# Mutating a minibinder against a DUF3791 domain-containing protein

The target is a DUF3791 domain-containing protein from the FCB group.

Target sequence: MRDQVLWRKTGRIVAMLADHLNIDVERALDILYNSHTYALLSNPDSGLQLQSDQYILADLLQELDV

Starting binder sequence: MSEKEKLIKEVEKNSKELEKLVKEAKEKGLSEDELVKIATHGVSAAKSIVAEAKEDDDVDLLQLKLLAAATKYLIKKVEKIIKNN

This is the structural model for those sequences.
């Protein structure tokens, strides 16, 4: 996934996470960037970047056990 | 000034500041730090998205807001990484 595509997708996921957990964007960014889900999302070999925003959010929420 | 123009300017400002910090971090040998790598790609993404936003009237304001927030977040984190090393 190239930089702008990853960043647009990441941005949408941050917004969805912040809304789901009722937290601000800064906290959601901190959670996402330090997550294993993001490590996979940013790695083109994982294939996670090809999944829907909802799928990736679900994966992230499962990682956080929420 | 429109909200779009304000956000573009904020992203441009943040991108320039982040780029300086990334260069400084790399000069200190911190190029393999995961947040420095994220920030490096963030500068590239910010430049591309801003260029697209200036050419296209139908730009997603939410995307610009999130990009401004993400670049601001990374400025803080890279500054801390530099300071702690």
């Amino acid at each position: 996934m190239r930089d702008q595509v990853l960043w647009r997708k990441t941005g949408r996921i941050v917004a969805m996470l912040a809304d789901h957990l009722n937290i601000d964007v800064e906290r959601a960014l901190d959670i996402l960037y330090n997550s294993h889900t993001y490590a996979l999302l940013s790695n083109p070999d994982s294939g996670l970047q090809l999944q829907s925003d909802q799928y990736i959010l679900a994966d992230l929420l499962q990682e956080l056990d929420v | 000034m429109s909200e779009k123009e304000k956000l573009i300017k904020e992203v441009e400002k943040n991108s320039k500041e982040l780029e300086k910090l990334v260069k400084e971090a790399k000069e200190k040998g911190l190029s393999e730090d995961e947040l420095v790598k994220i920030a490096t790609h963030g500068v590239s993404a910010a430049k591309s998205i801003v260029a697209e936003a200036k050419e296209d009237d139908d730009v997603d304001l939410l995307q610009l807001k999130l990009l401004a927030a993400a670049t601001k977040y990374l400025i803080k984190k890279v500054e801390k990484i530099i300071k702690n090393n």

All structures and binding outcomes here are computational predictions, not measurements.

## S48Y

What is the predicted consequence of S48Y for target engagement?

Result: Probably stronger engagement, so this candidate becomes the running best. In the binder's second helix, Ser48 and its replacement both rest against target Gln4. The tyrosine ring may cover that partner more fully.

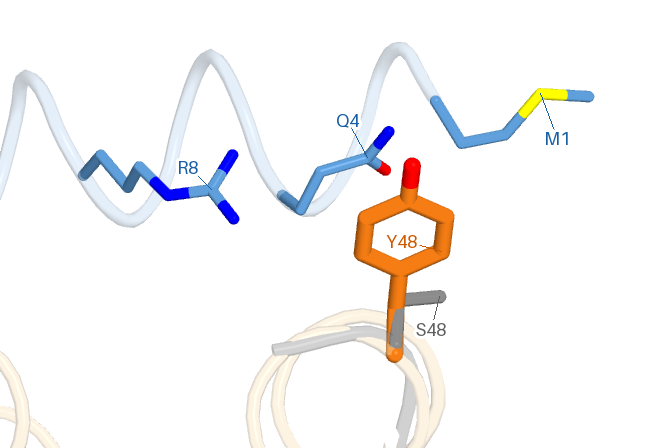
S48Y near target Met1, Gln4 and Arg8, with the old side chain gray, the new one orange and target residues blue. Throughout, dashed lines are the polar contacts of just the one model drawn; the description keeps to bonds found in a majority of the models.

## E52K and Y73H

Are E52K and Y73H together a help, a hindrance or neither?

Result: A large predicted hindrance, and both are dropped. Binder Glu52 forms a salt bridge with target Arg8, while Tyr73, in the third helix, lies against target Leu29, Asp30 and Tyr33 and hydrogen-bonds to Asp30. The mutant cannot be placed reliably on the target. Charge repulsion or the smaller ring could be responsible.

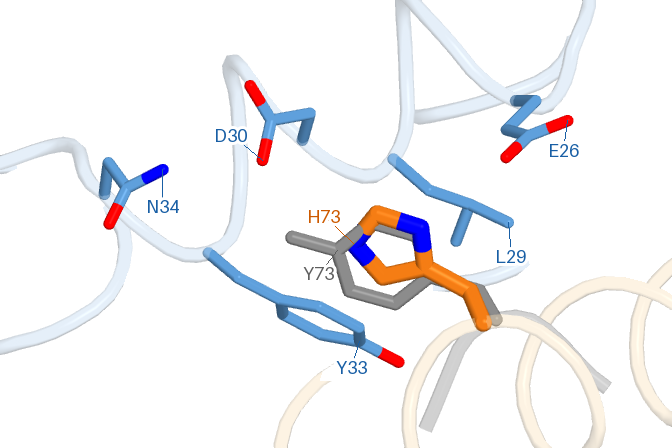
Y73H with target Leu29, Asp30 and Tyr33.

## L66F

Would the L66F variant bind better or worse than the running best?

Result: Neither; predicted binding is about the same, and leucine stays. Leu66, in the binder's third helix, contacts target Gly11, Ala15 and Val25. Phenylalanine keeps Gly11 but trades the others for Trp7, Thr10, Val14 and Leu29, apparently an even exchange.

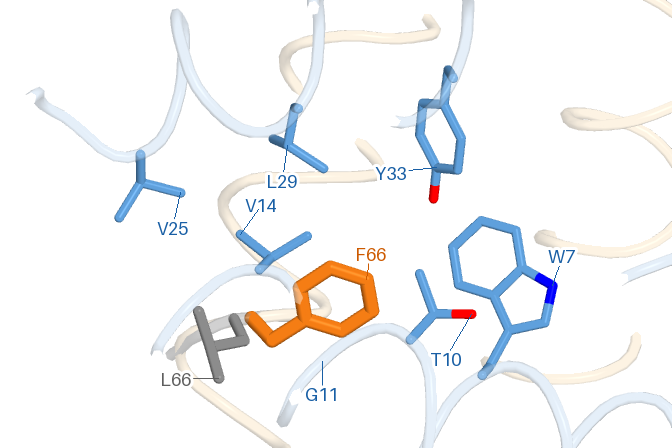
L66F among target Trp7, Thr10, Gly11, Val14 and Leu29.

## L35W and H41T

How are L35W and H41T expected to affect engagement?

Result: Probably stronger engagement, and both carry forward. In the binder's second helix, Leu35 only grazes target Tyr33, whereas tryptophan lies against Tyr33 and Asn34. Thr41 keeps histidine's packing on target Asp3 but hydrogen-bonds to Trp7 instead of Asp3. Binder Ala45 gains target Gln4, and Ile38 loses Trp7. Either mutation could supply the benefit.

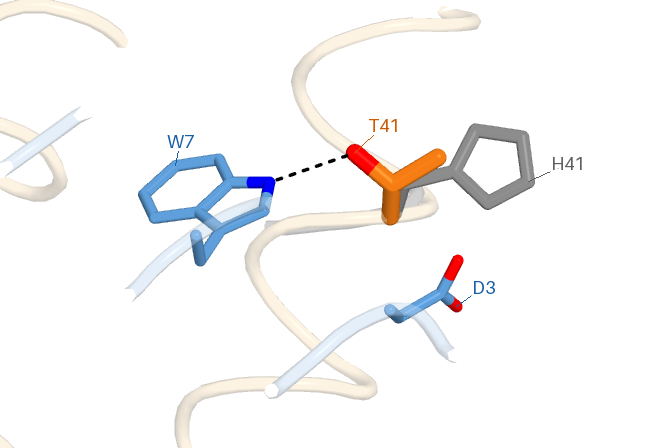
H41T beside target Asp3 and Trp7.

## W35M, K65Y and E79A

What is the verdict on W35M, K65Y and E79A: help, hindrance or neither?

Result: A predicted help, and all three are kept. Binder Met35 retains target Tyr33 but gives up Asn34. In the third helix, Tyr65 brushes target Val25 where lysine had no stable partner, and position 79 makes no lasting contact before or after. Binder Leu74 gains target Tyr33, while Leu66 loses Ala15. These small shifts do not clearly explain the improvement.

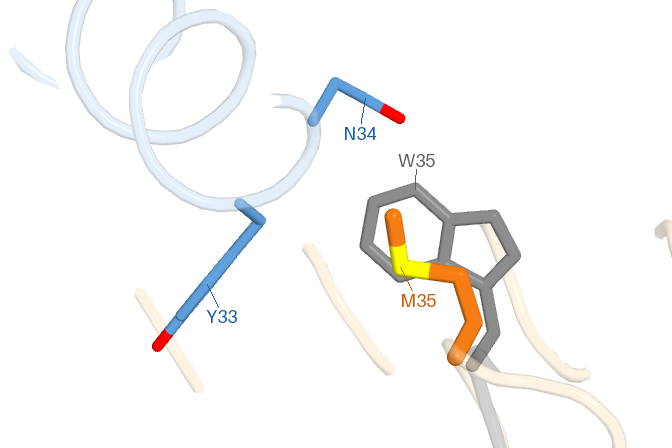
W35M beside target Tyr33 and Asn34.

## A69M

Would A69M bind better or worse than the running best?

Result: About the same in the prediction, so alanine remains. Ala69, in the binder's third helix, lightly touches target Val25 and Leu29. Methionine settles against Val25, but the extra hydrophobic contact seems to add little.

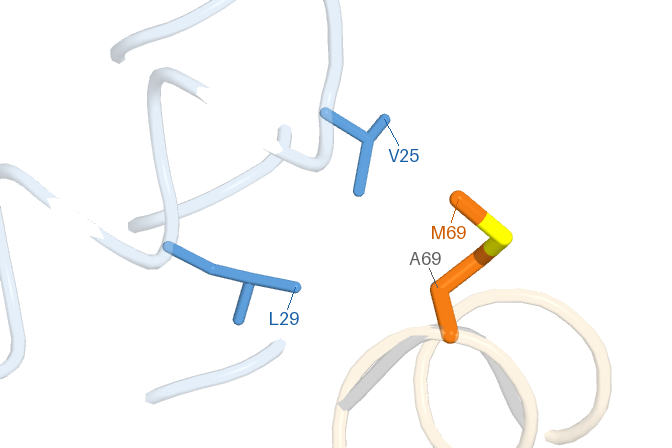
A69M near target Val25 and Leu29.

## M35F and L74D

What do M35F and L74D do to predicted engagement?

Result: Probably much weaker engagement; neither is kept. Binder Phe35 contacts target Tyr33 as methionine does. Asp74 replaces leucine's packing against target Trp7 and Tyr33 with a hydrogen bond to Tyr33. Binder Tyr65 gains fuller contact with target Val25, but Ile38 loses Tyr33 and Lys77 loses its salt bridge to Asp30. Burying a charge among aromatic rings is the likelier cost, though it is not tested alone.

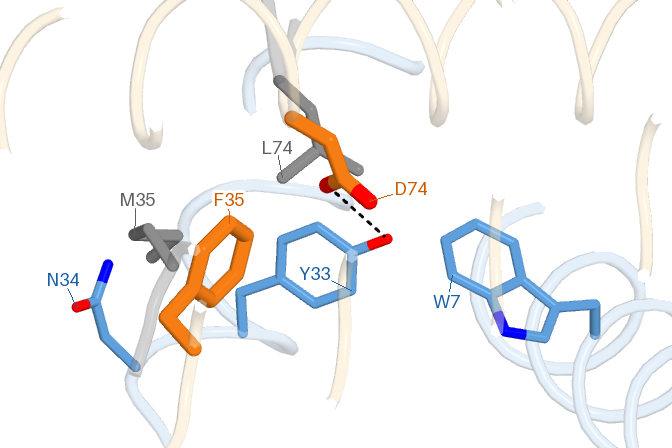
L74D and M35F with target Trp7, Tyr33 and Asn34.

## L66W

Does L66W help binding, hinder it or do neither?

Result: A predicted hindrance, so leucine stays. Binder Leu66 now contacts target Gly11 and Val25; tryptophan leaves Gly11 and spreads over Val14, Ala15, Ala18 and Val25. Since phenylalanine was tolerated and kept Gly11, the larger double ring may be too bulky to sit there.

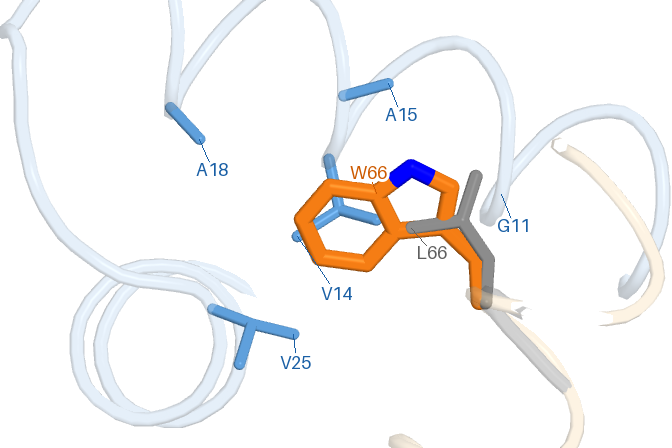
L66W with target Gly11, Val14, Ala15, Ala18 and Val25.

## K77R

Would K77R bind better or worse than the running best?

Result: Neither, by the prediction, and lysine is retained. From the binder's third helix, both side chains form a salt bridge with target Asp30, so either positive group appears adequate.

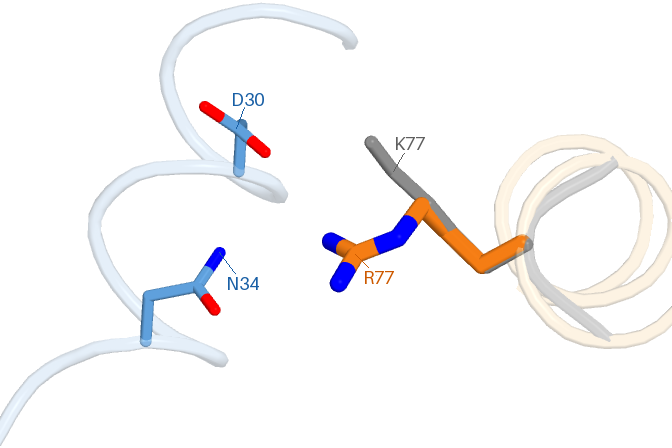
K77R near target Asp30 and Asn34.

## I49V and K76M

What consequence is predicted for engagement with I49V and K76M?

Result: Probably weaker engagement, and the pair is discarded. Binder Ile49 packs against target Gln4 and Arg8, which the shorter valine scarcely reaches. Uncharged Met76 loses lysine's salt bridge to target Glu26 and finds no replacement. Either loss could matter.

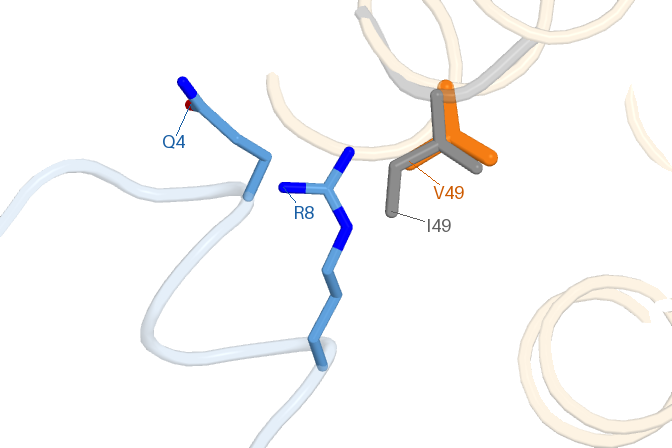
I49V beside target Gln4 and Arg8.

## A45I and Y65W

Are A45I and Y65W a help, a hindrance or neither?

Result: A large predicted hindrance; the running best stands. Binder Ile45 keeps alanine's partners, target Asp3, Gln4 and Trp7, and Trp65 meets target Val25 more fully than tyrosine does. However, binder Thr41 loses its hydrogen bond to Trp7, Ser44 its packing on Asp3, and Ile49 its contact with Gln4. These neighboring losses suggest that branched isoleucine pushes the second helix away, although Y65W may contribute.

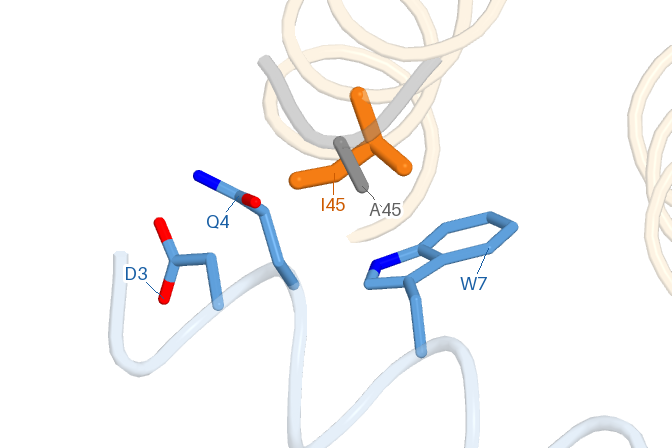
A45I with target Asp3, Gln4 and Trp7.

## T41A and Y73L

Would the T41A and Y73L variant bind better or worse than the running best?

Result: Far worse in the prediction, so both are dropped. Binder Ala41 only skims target Asp3 and Trp7, losing threonine's packing and hydrogen bond. Leu73 still contacts target Leu29, Asp30 and Tyr33 but lacks tyrosine's hydroxyl to bond with Asp30. The lost hydrogen bonds are plausible causes, in unknown shares.

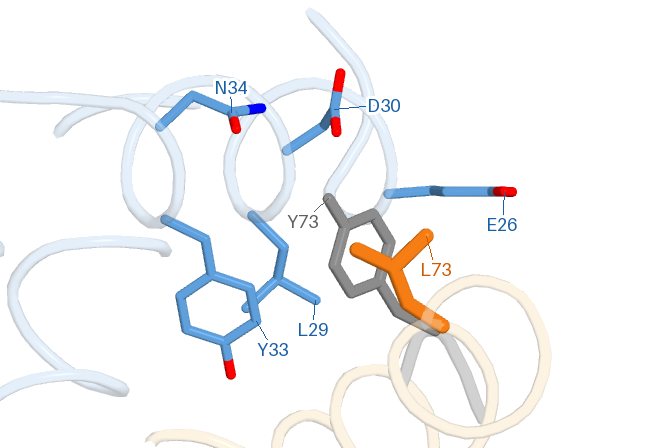
Y73L with target Leu29, Asp30 and Tyr33.

## G42V

How is G42V expected to change target engagement?

Result: Probably stronger engagement, making this the running best. In the binder's second helix, Gly42 grazes target Trp7, while valine grazes Tyr33. The larger changes lie elsewhere: binder Gln63 gains hydrogen bonds to target Trp7 and the Arg8 backbone, Ile49 trades Arg8 for Trp7, and Thr41 loses its packing on Asp3 and its bond to Trp7. Valine may therefore act indirectly, by reseating the helices around Trp7.

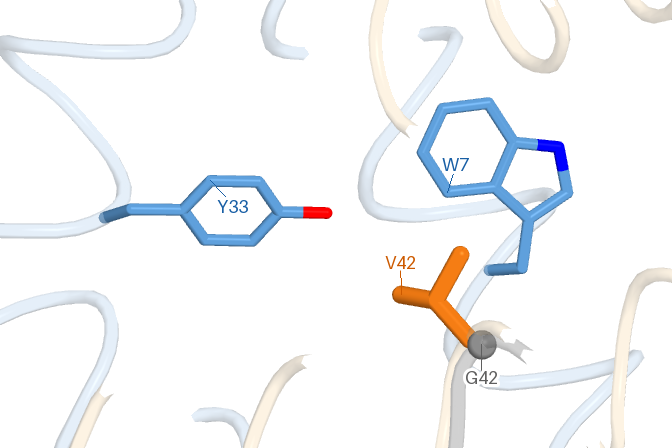
G42V near target Trp7 and Tyr33.

## A70M

What is the verdict on A70M: help, hindrance or neither?

Result: A large predicted hindrance, so alanine stays. Binder Ala70 fits against target Trp7 and Leu29, and methionine adds Tyr33. Binder Thr41 picks up packing on target Asp3 and Gln63 on Trp7, but Gln63 loses both hydrogen bonds and Leu74 loses Tyr33. The long side chain probably crowds a site suited to a methyl group.

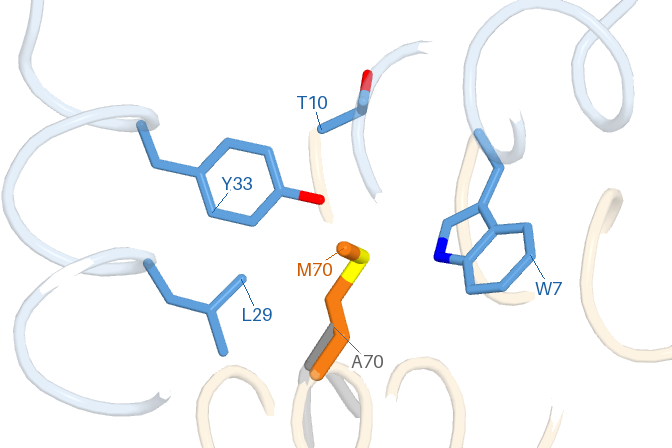
A70M among target Trp7, Thr10, Leu29 and Tyr33.

## Y48S and E52S

Would Y48S with E52S bind better or worse than the running best?

Result: Neither; predicted binding is about the same, and the pair is not adopted. Binder Ser48 still touches target Gln4, while Ser52 gives up the salt bridge to target Arg8. Despite tyrosine's earlier benefit, both the ring and the bridge seem dispensable here, unless the mutations offset each other.

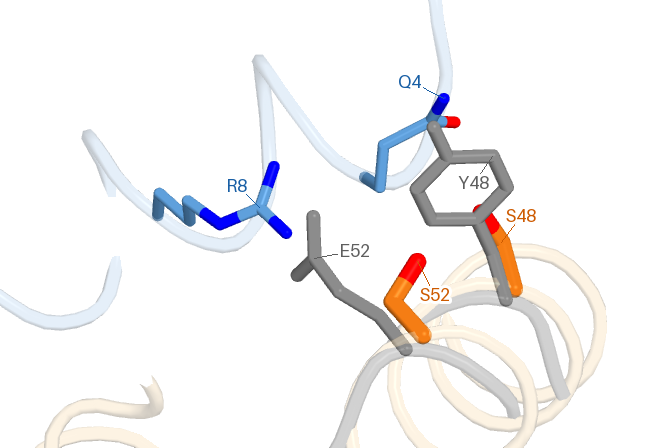
Y48S and E52S with target Gln4 and Arg8.

## I49A

What does I49A mean for predicted engagement?

Result: Probably no change, and isoleucine is retained. Alanine loses binder Ile49's contacts with target Gln4 and Trp7. Binder Ala45 also loses target Asp3 and Gln4, and Glu52 its bridge to Arg8. The contacts do not explain this tolerance. It hints that K76M caused the earlier setback with I49V, though the background has since changed.

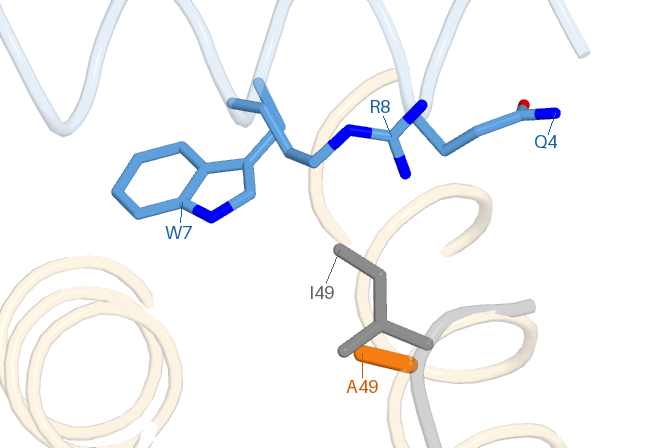
I49A near target Gln4, Trp7 and Arg8.

## A45G, Q63K and L66Y

Do A45G, Q63K and L66Y together help, hinder or do neither?

Result: A predicted hindrance, and none is kept. Binder Gly45 loses target Trp7 and only brushes Asp3 and Gln4. Lys63 replaces glutamine's hydrogen bonds with a positive charge close to target Arg8. Tyr66 keeps target Trp7 and Val25 but swaps Gly11 for Val14 and Ala15. New packing by binder Thr41, Ile49 and Tyr65, on target Asp3, Arg8 and Val25 respectively, does not compensate. Repulsion is a plausible cause, but no mutation is isolated.

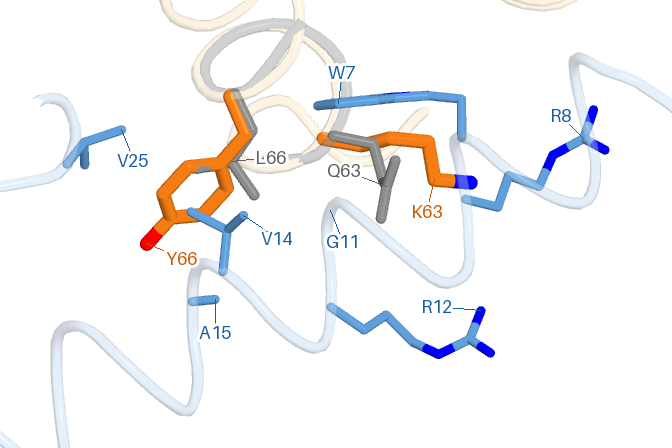
L66Y and Q63K with target Trp7, Arg8, Gly11, Val14, Ala15 and Val25.

## The overall best design

The G42V candidate is the overall best, with a confidently modelled interface and far better predicted binding than the start. It carries L35M, H41T, G42V, S48Y, K65Y and E79A.

Final binder sequence: MSEKEKLIKEVEKNSKELEKLVKEAKEKGLSEDEMVKIATTVVSAAKYIVAEAKEDDDVDLLQLYLLAAATKYLIKKVAKIIKNN

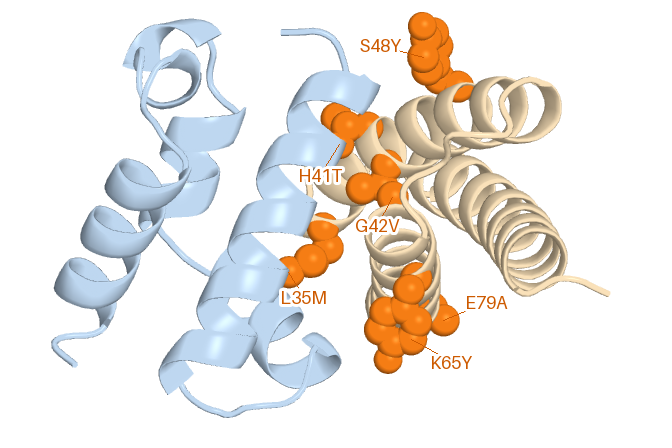
The final complex, with the target pale blue, the binder pale orange and side chains that differ from the start as orange spheres.

## What does this target want from a binder?

The predictions favor a close, mostly hydrophobic fit around target Trp7, Leu29 and Tyr33. Binder Ala45, Leu66, Leu67 and Ala70 surround Trp7, while Met35, Ile38, Tyr73 and Leu74 cover Tyr33. Alanine is favored at position 70 and probably at 45, valine over glycine at 42, and leucine or phenylalanine at 66.

The favored polar contacts are binder Gln63 with target Trp7 and the Arg8 backbone, Ser44 with Asp3, Tyr73 with Asp30, Lys76 with Glu26, and lysine or arginine at 77 with Asp30. Ser44 is never varied, and support for Gln63, Tyr73 and Lys76 comes from combined mutations. Binder positions 48, 49 and 52 look forgiving in the final design, and position 69 tolerated methionine earlier.

The predictions argue against methionine at binder position 70 and tryptophan at 66. Less certainly, they disfavor bulk at 45, a negative charge at 74, replacing Tyr73, and lysine facing target Arg8. Added contacts do not reliably improve predicted binding, especially when a larger side chain disturbs its neighbors.